# Reading a Designed Interface: A Minibinder Against a UPF0102 Protein

The target is EV666_103256, a UPF0102 protein from Hyphomicrobiales; the UPF label marks a family whose function was uncharacterized when it was named. The binder is a minibinder of 77 residues. Every structure and every binding outcome below was computed from models of the two proteins together, and none was measured in a laboratory.

Target sequence: MHGRQRPEHNRHLASGARGNRAETMAAWLLRLKGYRILARRFRAGAGEIDLIAARGDVIAFVEVKARRRRDDAAIAITADKQRRIASAARIWLARHPACADRILRLDAVFIGELSWGGLRDASAWPQHLSDIAPLAL

Starting design: MSSEEALLAALREALARGDSSAAEQAEKLEKAVAALEEEDEDEEEEKEGARDFMKFMQDFLQASPEDKRKFLESLSQ

Co-folded model of the target and the binder:
């Protein structure tokens, strides 16, 4: 009589679910590299930062991109996006004065769209690129 | 030790292992993920992301020594 229900909720979450999953994968990648995640989806002012992470003397403000190919995203952070990230970063730093003397970076993490058989295709690997653009504070 | 710390430790051990049993390491990782899911009632999307990364690490455990070296080299940057 009745098949299993498909919640309408799942259809509306498909694109958001991909973004959240990519962010979580990026966080695990960074933790494997020795970073500690200080914040996720930090919103302040007119900006948003996907991840804030720390390792040693560095604080990285991280943009997560779900891309098929690395070259599509190599210079993808627009000047407008950079300004929005910097705006949120200033507010975050004002709230964390103990971090005032750290080395501040704007980083990106690219998360491939392909399945985990993608080890044969290095362009699909999760990849962290550090210091990809100036951070105008 | 929290469930997230246990999962991270298991992933780091799997990444550092040479040619030990990949099935045993995969089983430890699956147990760590299951423990995380039971302790936390976090969003399903966060759990899905952890499972996605876990599957990637399981494929890494089965990769050739050359592919492992290439991936590990990519992490050092």
């Amino acid at each position: 009589m009745h098949g299993r229900q498909r919640p309408e909720h799942n259809r509306h979450l498909a694109s958001g679910a991909r973004g959240n999953r990519a962010e979580t994968m990026a966080a695990w990648l960074l933790r494997l590299k020795g970073y500690r995640i200080l914040a996720r989806r930090f919103r302040a002012g007119a900006g948003e930062i996907d991840l804030i992470a720390a390792r040693g003397d560095v604080i990285a403000f991280v943009e997560v991109k779900a891309r098929r190919r690395r070259d599509d995203a190599a210079i993808a952070i627009t000047a407008d996006k950079q300004r929005r990230i910097a705006s949120a970063a200033r507010i975050w730093l004002a709230r964390h004065p103990a971090c005032a003397d750290r080395i501040l970076r704007l980083d990106a993490v690219f998360i491939g769209e392909l399945s985990w058989g993608g080890l044969r295709d290095a362009s699909a690997w999760p990849q962290h690129l550090s210091d990809i653009a100036p951070l105008a504070l | 030790m929290s469930s997230e710390e246990a999962l991270l430790a298991a992933l780091r051990e799997a990444l550092a292992r040479g040619d030990s049993s990949a099935a045993e390491q995969a089983e430890k990782l699956e147990k760590a993920v299951a423990a995380l899911e039971e302790e936390d009632e976090d969003e399903e999307e966060e759990k899905e992301g952890a499972r996605d990364f876990m599957k990637f690490m399981q494929d890494f455990l089965q990769a050739s020594p050359e592919d492992k070296r290439k991936f590990l080299e990519s992490l050092s940057q």

The modelled site on the target combines two kinds of surface. One is greasy and aromatic: Trp28, Leu29 and Leu32 on a helix, with Trp125 and Pro126 in a loop. The other is basic, with Arg21, Arg31 and Arg120 on helices, Lys33 at a helix end, and Arg40 and Arg55 on strands. The starting binder met this site mainly with its helices 1, 3 and 4.

Each trial below applied one or more edits to the reference, meaning the best design so far. A heading gives the edits, so pause there and guess the outcome before reading on.

## Trial 1: Ala50 to Ile

The likely effect of changing Ala50 to Ile was that binding got neither stronger nor weaker, so the starting design stayed the reference. Position 50 is on the binder's helix 3. Ala50 came only marginally within reach of the target's Thr24 and Trp28, and so did Ile50. The larger side chain probably changed little because it found no firm new contact.

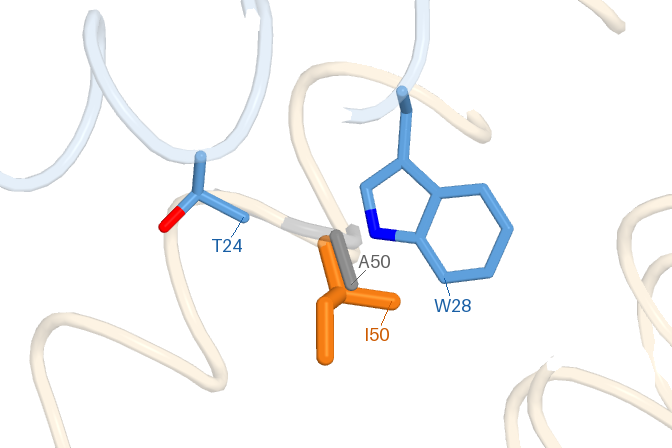
Close-up of Ala50 to Ile, with the old side chain in gray, the new one in orange, and the target's Thr24 and Trp28 in blue. Here and below, any dashes link polar atoms that lie close in one sampled model; only those that persist from model to model count as bonds in the text.

## Trial 2: Glu4 to Leu, Leu8 to Asn, Ala50 to Gly, Phe53 to Val

The variant carrying these four edits was predicted to bind the target worse, and the reference was kept. In the reference, Glu4 on helix 1 lay against the target's Trp28 and formed a salt bridge with Arg31, while Leu8 packed on the same two residues. Phe53 on helix 3 covered Met25, Trp28, Leu29 and Leu32. The variant could not be placed reliably, so its contacts are unknown. One plausible reason is that Val is much smaller than Phe and would cover less of that greasy patch, but the four edits were not separated.

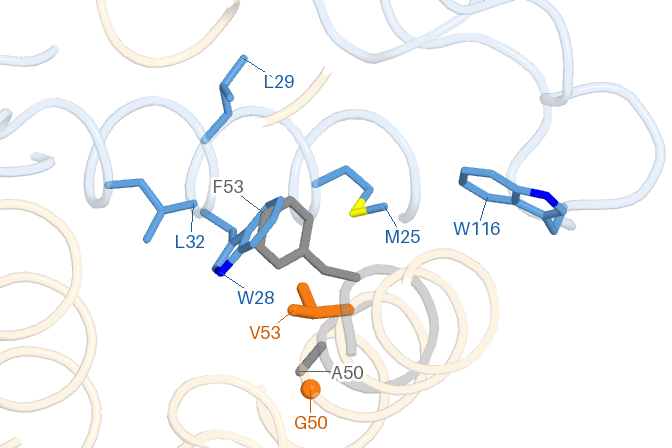
Close-up of Phe53 to Val and Ala50 to Gly, with the target's Met25, Trp28, Leu29, Leu32 and Trp116.

## Trial 3: Glu44 to Asp, Gly49 to Ala, Asp52 to Lys, Phe56 to Pro

Scoring of these four helix 3 edits against the target placed the variant below the reference, which therefore stood. Asp52 had formed a salt bridge with the target's Arg21 and packed on Met25. Phe56 had packed on Trp116, Leu119 and Pro126. Glu44 had no steady contact, and Gly49 had only a marginal one. No trustworthy pose came out for the variant. Lys52 would bring positive charge towards a positive arginine, which may have contributed, though the blame cannot be divided among the edits.

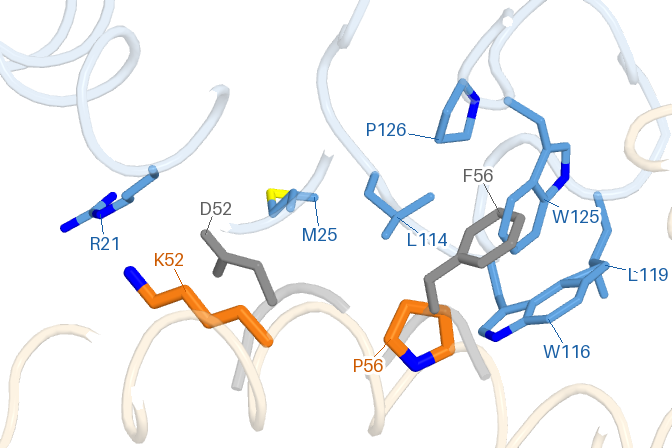
Close-up of Phe56 to Pro and Asp52 to Lys, with the target's Arg21, Met25, Leu114, Trp116, Leu119, Trp125 and Pro126.

## Trial 4: Leu7 to Arg, Lys55 to Arg

The likely effect of making these two edits together was that binding got weaker, and the reference did not change. Leu7 on helix 1 had packed on the target's Trp28, whereas Lys55 on helix 3 had only brushed Trp116. The variant's pose was too uncertain to read contacts from. Arg7 would replace a greasy side chain with a charged one in a site already rich in positive charge, a possible reason for the drop. Lys55 to Arg kept the charge, but its own effect was not isolated.

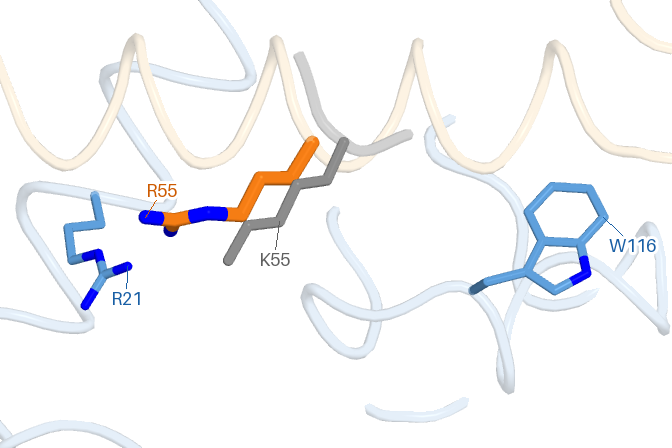
Close-up of Lys55 to Arg, with the target's Arg21 and Trp116.

## Trial 5: Leu15 to Val, Leu36 to Val, Ala50 to Ile, Asp67 to Lys

The variant with these four edits was predicted to bind the target better, and it became the new reference. On helix 1, Val15 now packed on the target's Leu32, where Leu15 had made no steady contact. Ile50 packed on Trp28, which it had not firmly done when tried alone. On helix 4, Asp67 had barely met Trp125; Lys67 packed on Ala122 and Trp125 and hydrogen-bonded to the backbone of Arg120. Val36 on helix 2 touched nothing steadily, as Leu36 had before it. Elsewhere, Glu46 gained contacts with Thr24, while Phe53 lost Leu32. The longer Lys67 side chain may have helped by reaching more of the target, but the gain belongs to the group.

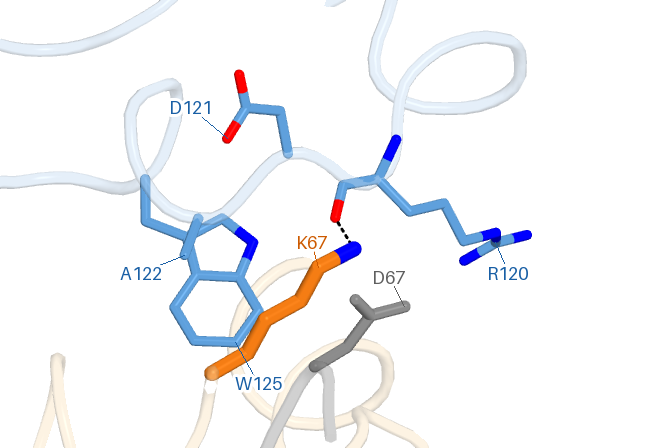
Close-up of Asp67 to Lys, with the target's Arg120, Asp121, Ala122 and Trp125.

## Trial 6: Asp59 to Ala, Gln62 to Ala

Scoring of this helix 3 pair against the target placed the variant above the reference, and both edits were carried forward. In the reference, Asp59 had formed a salt bridge with the target's Arg120. Ala59 gave that up and packed on Leu119 instead. Position 62 had no steady contact before or after. The prediction suggests that a small nonpolar side chain suits the surface beside Leu119, at least in this pairing; neither edit was tested alone.

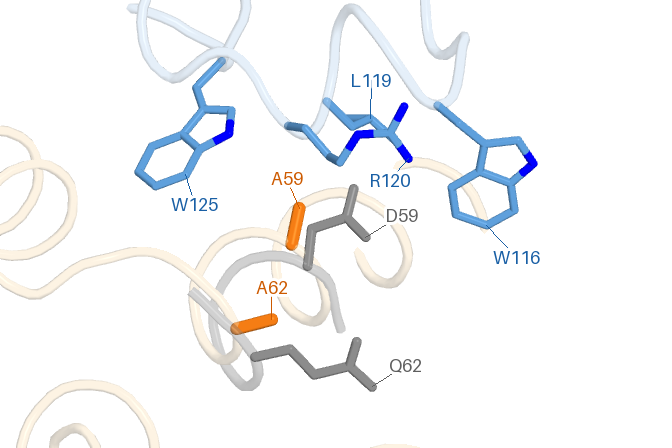
Close-up of Asp59 to Ala and Gln62 to Ala, with the target's Trp116, Leu119, Arg120 and Trp125.

## Trial 7: Phe53 to Gln

The likely effect of changing Phe53 to Gln was that binding got much weaker, so the reference was retained. Phe53, on helix 3, had packed on the target's Met25, Trp28 and Leu29. With Gln53 the model no longer settled on a dependable pose. The probable reason is polarity: Gln puts an amide where an aromatic ring had covered greasy residues. As the only edit in the trial, it ties the large predicted loss to this position.

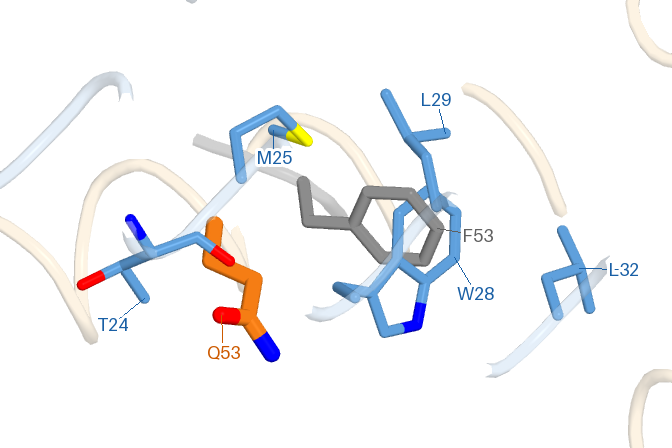
Close-up of Phe53 to Gln, with the target's Thr24, Met25, Trp28, Leu29 and Leu32.

## Trial 8: Glu4 to Ser

The Glu4 to Ser variant was predicted to bind the target better, and it replaced the reference. Glu4, on helix 1, had packed on the target's Trp28 and formed a salt bridge with Arg31. Ser4 kept the packing but lost the salt bridge. Met57 gained contact with Leu32, while Leu11 lost Trp28, Val15 lost Leu32, and the backbone of Ser76 lost its hydrogen bond to Arg55. More contacts disappeared than appeared, so this list does not explain the gain. It does show that removing a salt bridge need not cost predicted affinity.

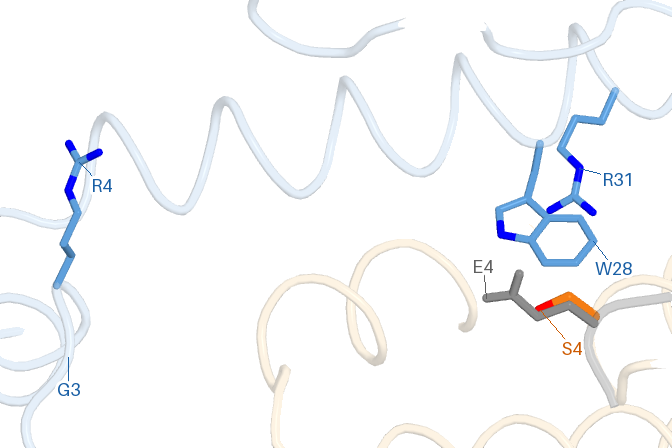
Close-up of Glu4 to Ser, with the target's Gly3, Arg4, Trp28 and Arg31.

## Trial 9: Leu8 to Glu, Phe60 to His, Phe71 to Asn, Leu75 to Phe

Scoring of these four edits against the target placed the variant far below the reference, which was left as it was. Leu8 on helix 1 had packed on the target's Trp28, Arg31 and Leu32. Phe60 on helix 3 had covered Trp125, and Phe71 on helix 4 had covered Leu29 and Trp125. Leu75, also on helix 4, had packed on Lys33. The new contacts could not be assigned with confidence. Three of the edits replaced greasy side chains with more polar ones, a likely source of the loss, although no single edit can be held responsible.

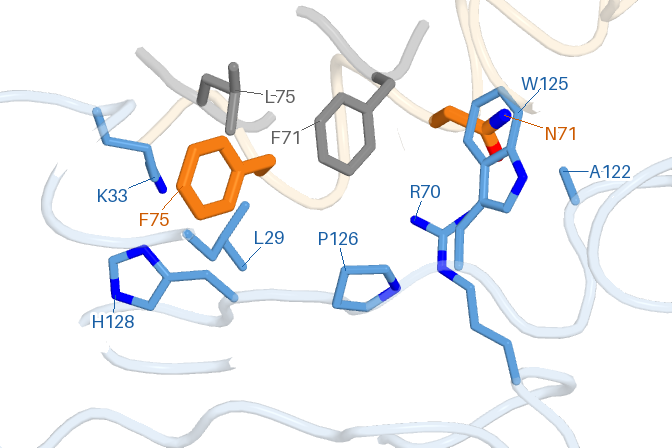
Close-up of Leu75 to Phe and Phe71 to Asn, the variant laid onto the earlier design's pose, with the target's Leu29, Lys33, Arg70, Ala122, Trp125, Pro126 and His128.

## Trial 10: Ala63 to Ser, Leu72 to Lys

The likely effect of making these two edits together was that binding got stronger, and the pair entered the reference. Ala63, in the loop before helix 4, had packed on the target's Trp125, and Ser63 did the same. Position 72 on helix 4 had no steady contact with either residue. The changes appeared elsewhere: Ser4 hydrogen-bonded to Arg31, Leu11 packed on Trp28 again, and the backbone of Ser76 regained its hydrogen bond to Arg55. These contacts fit the gain, but they do not show which edit brought it about.

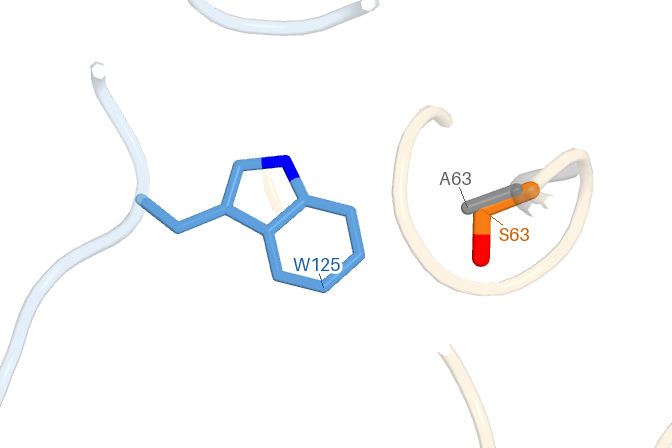
Close-up of Ala63 to Ser, with the target's Trp125.

## Trial 11: Leu8 to Tyr, Glu48 to Asp, Asp52 to Ile, Lys67 to Phe

The variant with these four edits was predicted to bind the target far worse, and it was set aside. Leu8 had packed on the target's Trp28 and Arg31. On helix 3, Glu48 and Asp52 had both formed salt bridges with Arg21. On helix 4, Lys67 had packed on Asp121, Ala122 and Trp125. The variant gave no pose firm enough to compare. Ile52 has no charge with which to pair with Arg21, which may be part of the reason, but the edits were not tested apart here.

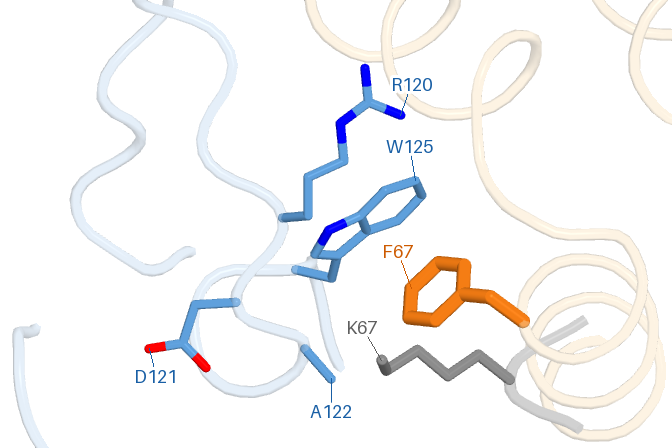
Close-up of Lys67 to Phe, with the target's Arg120, Asp121, Ala122 and Trp125.

## Trial 12: Met57 to Trp

Scoring of Met57 to Trp against the target placed it below the reference, which held its place. Both Met57 and Trp57, on helix 3, packed on the target's Leu32. Around them, Ser4 lost its hydrogen bond to Arg31, Phe53 lost Leu32, and Phe56 lost Met25, while Asp52 gained Met25. The bulkier ring may have disturbed its neighbours without adding a contact of its own.

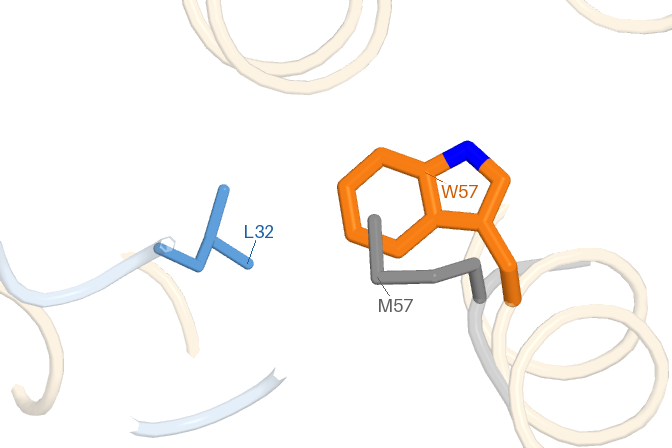
Close-up of Met57 to Trp, with the target's Leu32.

## Trial 13: Leu8 to Tyr

The likely effect of changing Leu8 to Tyr, this time alone, was that binding got far weaker, and the reference remained. Tyr8 still packed on the target's Trp28 and Arg31, just as Leu8 had. However, Leu7 and Leu11, its neighbours on helix 1, both lost Trp28, and Ser4 lost its hydrogen bond to Arg31. Arg12 gained packing on Leu32. Tyr is larger than Leu and carries a polar hydroxyl, so it probably fitted less well among these side chains.

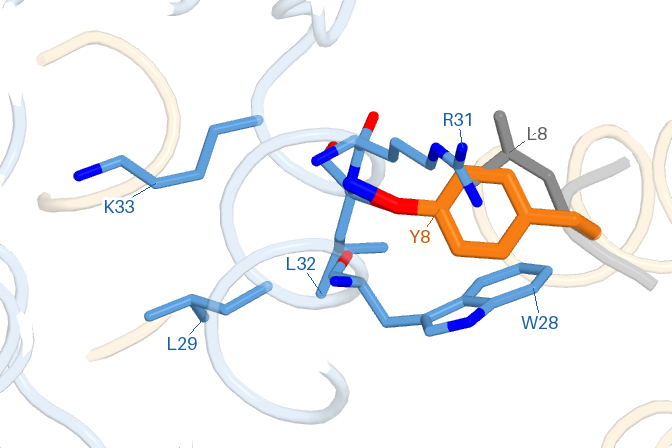
Close-up of Leu8 to Tyr, with the target's Trp28, Leu29, Arg31, Leu32 and Lys33.

## Trial 14: Met54 to Val

The Met54 to Val variant was predicted to bind the target better, and it became the reference. Position 54, on helix 3, made no steady contact with either residue. Elsewhere, Val15 packed on the target's Leu32 and Asp52 on Met25, while Phe56 lost Met25, Lys67 lost Asp121, and the backbone of Ser76 lost Arg55. With gains and losses so mixed, the contacts do not account for the improvement.

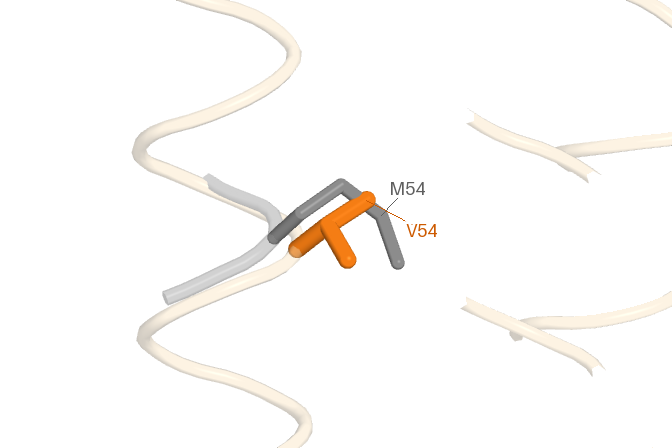
Close-up of Met54 to Val, where no target residue is close enough to be drawn.

## Trial 15: Glu37 to Asp

Scoring of Glu37 to Asp against the target placed it below the reference, which was not replaced. Position 37 is on helix 2 and had no steady target contact before or after. The edit kept the negative charge and shortened the side chain, and nothing at the interface explains the loss.

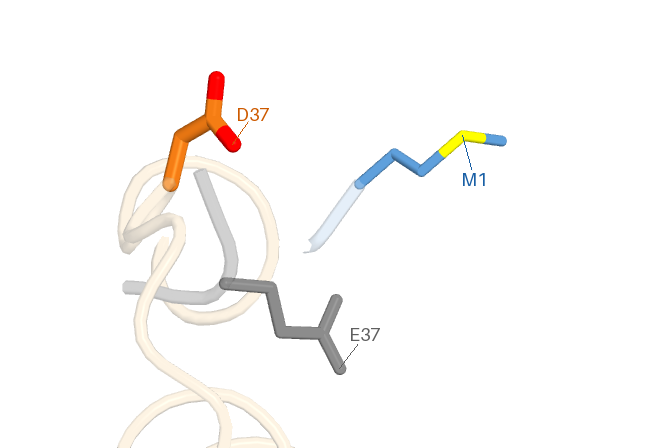
Close-up of Glu37 to Asp, the old binder laid onto the new pose, with the target's Met1.

## Trial 16: Phe56 to Tyr

The likely effect of changing Phe56 to Tyr was that binding got weaker, so the reference was kept. Phe56, on helix 3, had packed on the target's Trp125 and Pro126. Tyr56 kept both and added Leu114. Meanwhile Lys67 lost Ala122 and Trp125, and Phe71 lost Leu29. The added hydroxyl may have suited this greasy pocket poorly, at the expense of helix 4's contacts.

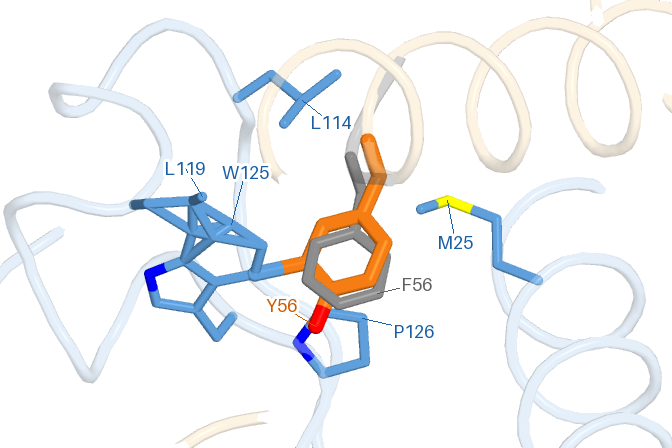
Close-up of Phe56 to Tyr, with the target's Met25, Leu114, Leu119, Trp125 and Pro126.

## Trial 17: Glu45 to Arg

The Glu45 to Arg variant was predicted to bind the target about as well, and the reference stood. Glu45, near the start of helix 3, had packed on the target's Ala17 and hydrogen-bonded to Asn20. Arg45 packed on Asn20 instead. Even a reversal of charge made little predicted difference, perhaps because the contacts here are with uncharged residues.

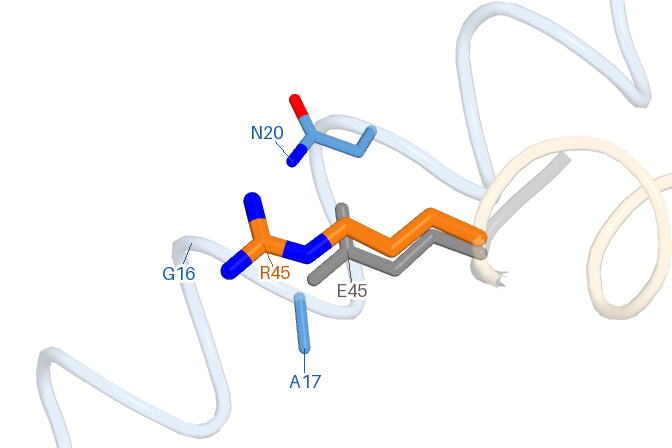
Close-up of Glu45 to Arg, with the target's Gly16, Ala17 and Asn20.

## The final design

The best design overall was the one from Trial 14, predicted to bind far better than the starting design. It carries the edits of Trials 5, 6, 8, 10 and 14.

Final design: MSSSEALLAALREAVARGDSSAAEQAEKLEKAVAAVEEEDEDEEEEKEGIRDFVKFMQAFLASSPEKKRKFKESLSQ

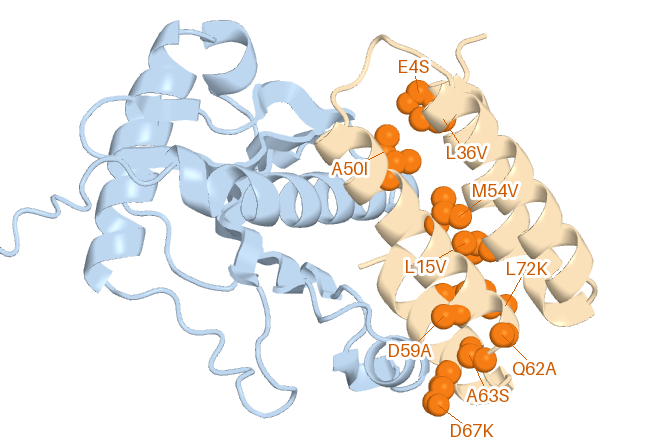
The whole final complex, with the target in pale blue, the binder in pale orange, and the side chains that differ from the start as orange spheres.

## What this target wants from a binder

The predictions favor a greasy core over the target's Trp28, Leu29 and Leu32. Phe53 is its clearest anchor: Gln alone was predicted to be far worse, and Val appeared in a group that also lost. Leu8 should stay Leu, since Tyr alone cost a great deal and Asn and Glu both sat in losing groups. Leu7 and Leu11 also pack on Trp28, though Leu7 was changed only alongside another residue and Leu11 never was.

Around Trp125 and Pro126, the predictions favor Phe at position 56, where even Tyr was weaker. Phe60 and Phe71 cover Trp125 too, but the evidence for keeping them comes from a single group of edits. Lys67 arrived with a winning group and makes useful-looking contacts, so it is a reasonable choice rather than a proven one.

Facing the basic residues, acidic side chains look sensible where they pair directly: Glu48 and Asp52 with Arg21, and Glu46 with Arg40. The support is tentative, because positions 48 and 52 were changed only in groups and position 46 was never changed. Nor is every acidic residue worth keeping. Ser was better than Glu at position 4, Ala replaced Asp59 in a winning pair, and position 45 tolerated Arg.

What to avoid, then, is polar or charged replacements in the greasy core, and extra bulk that unsettles neighbours, as Trp57 and Tyr8 seemed to do. Positions 37 and 54 add a caution: both changed the predicted outcome without touching the target, so a contact list is only part of the explanation.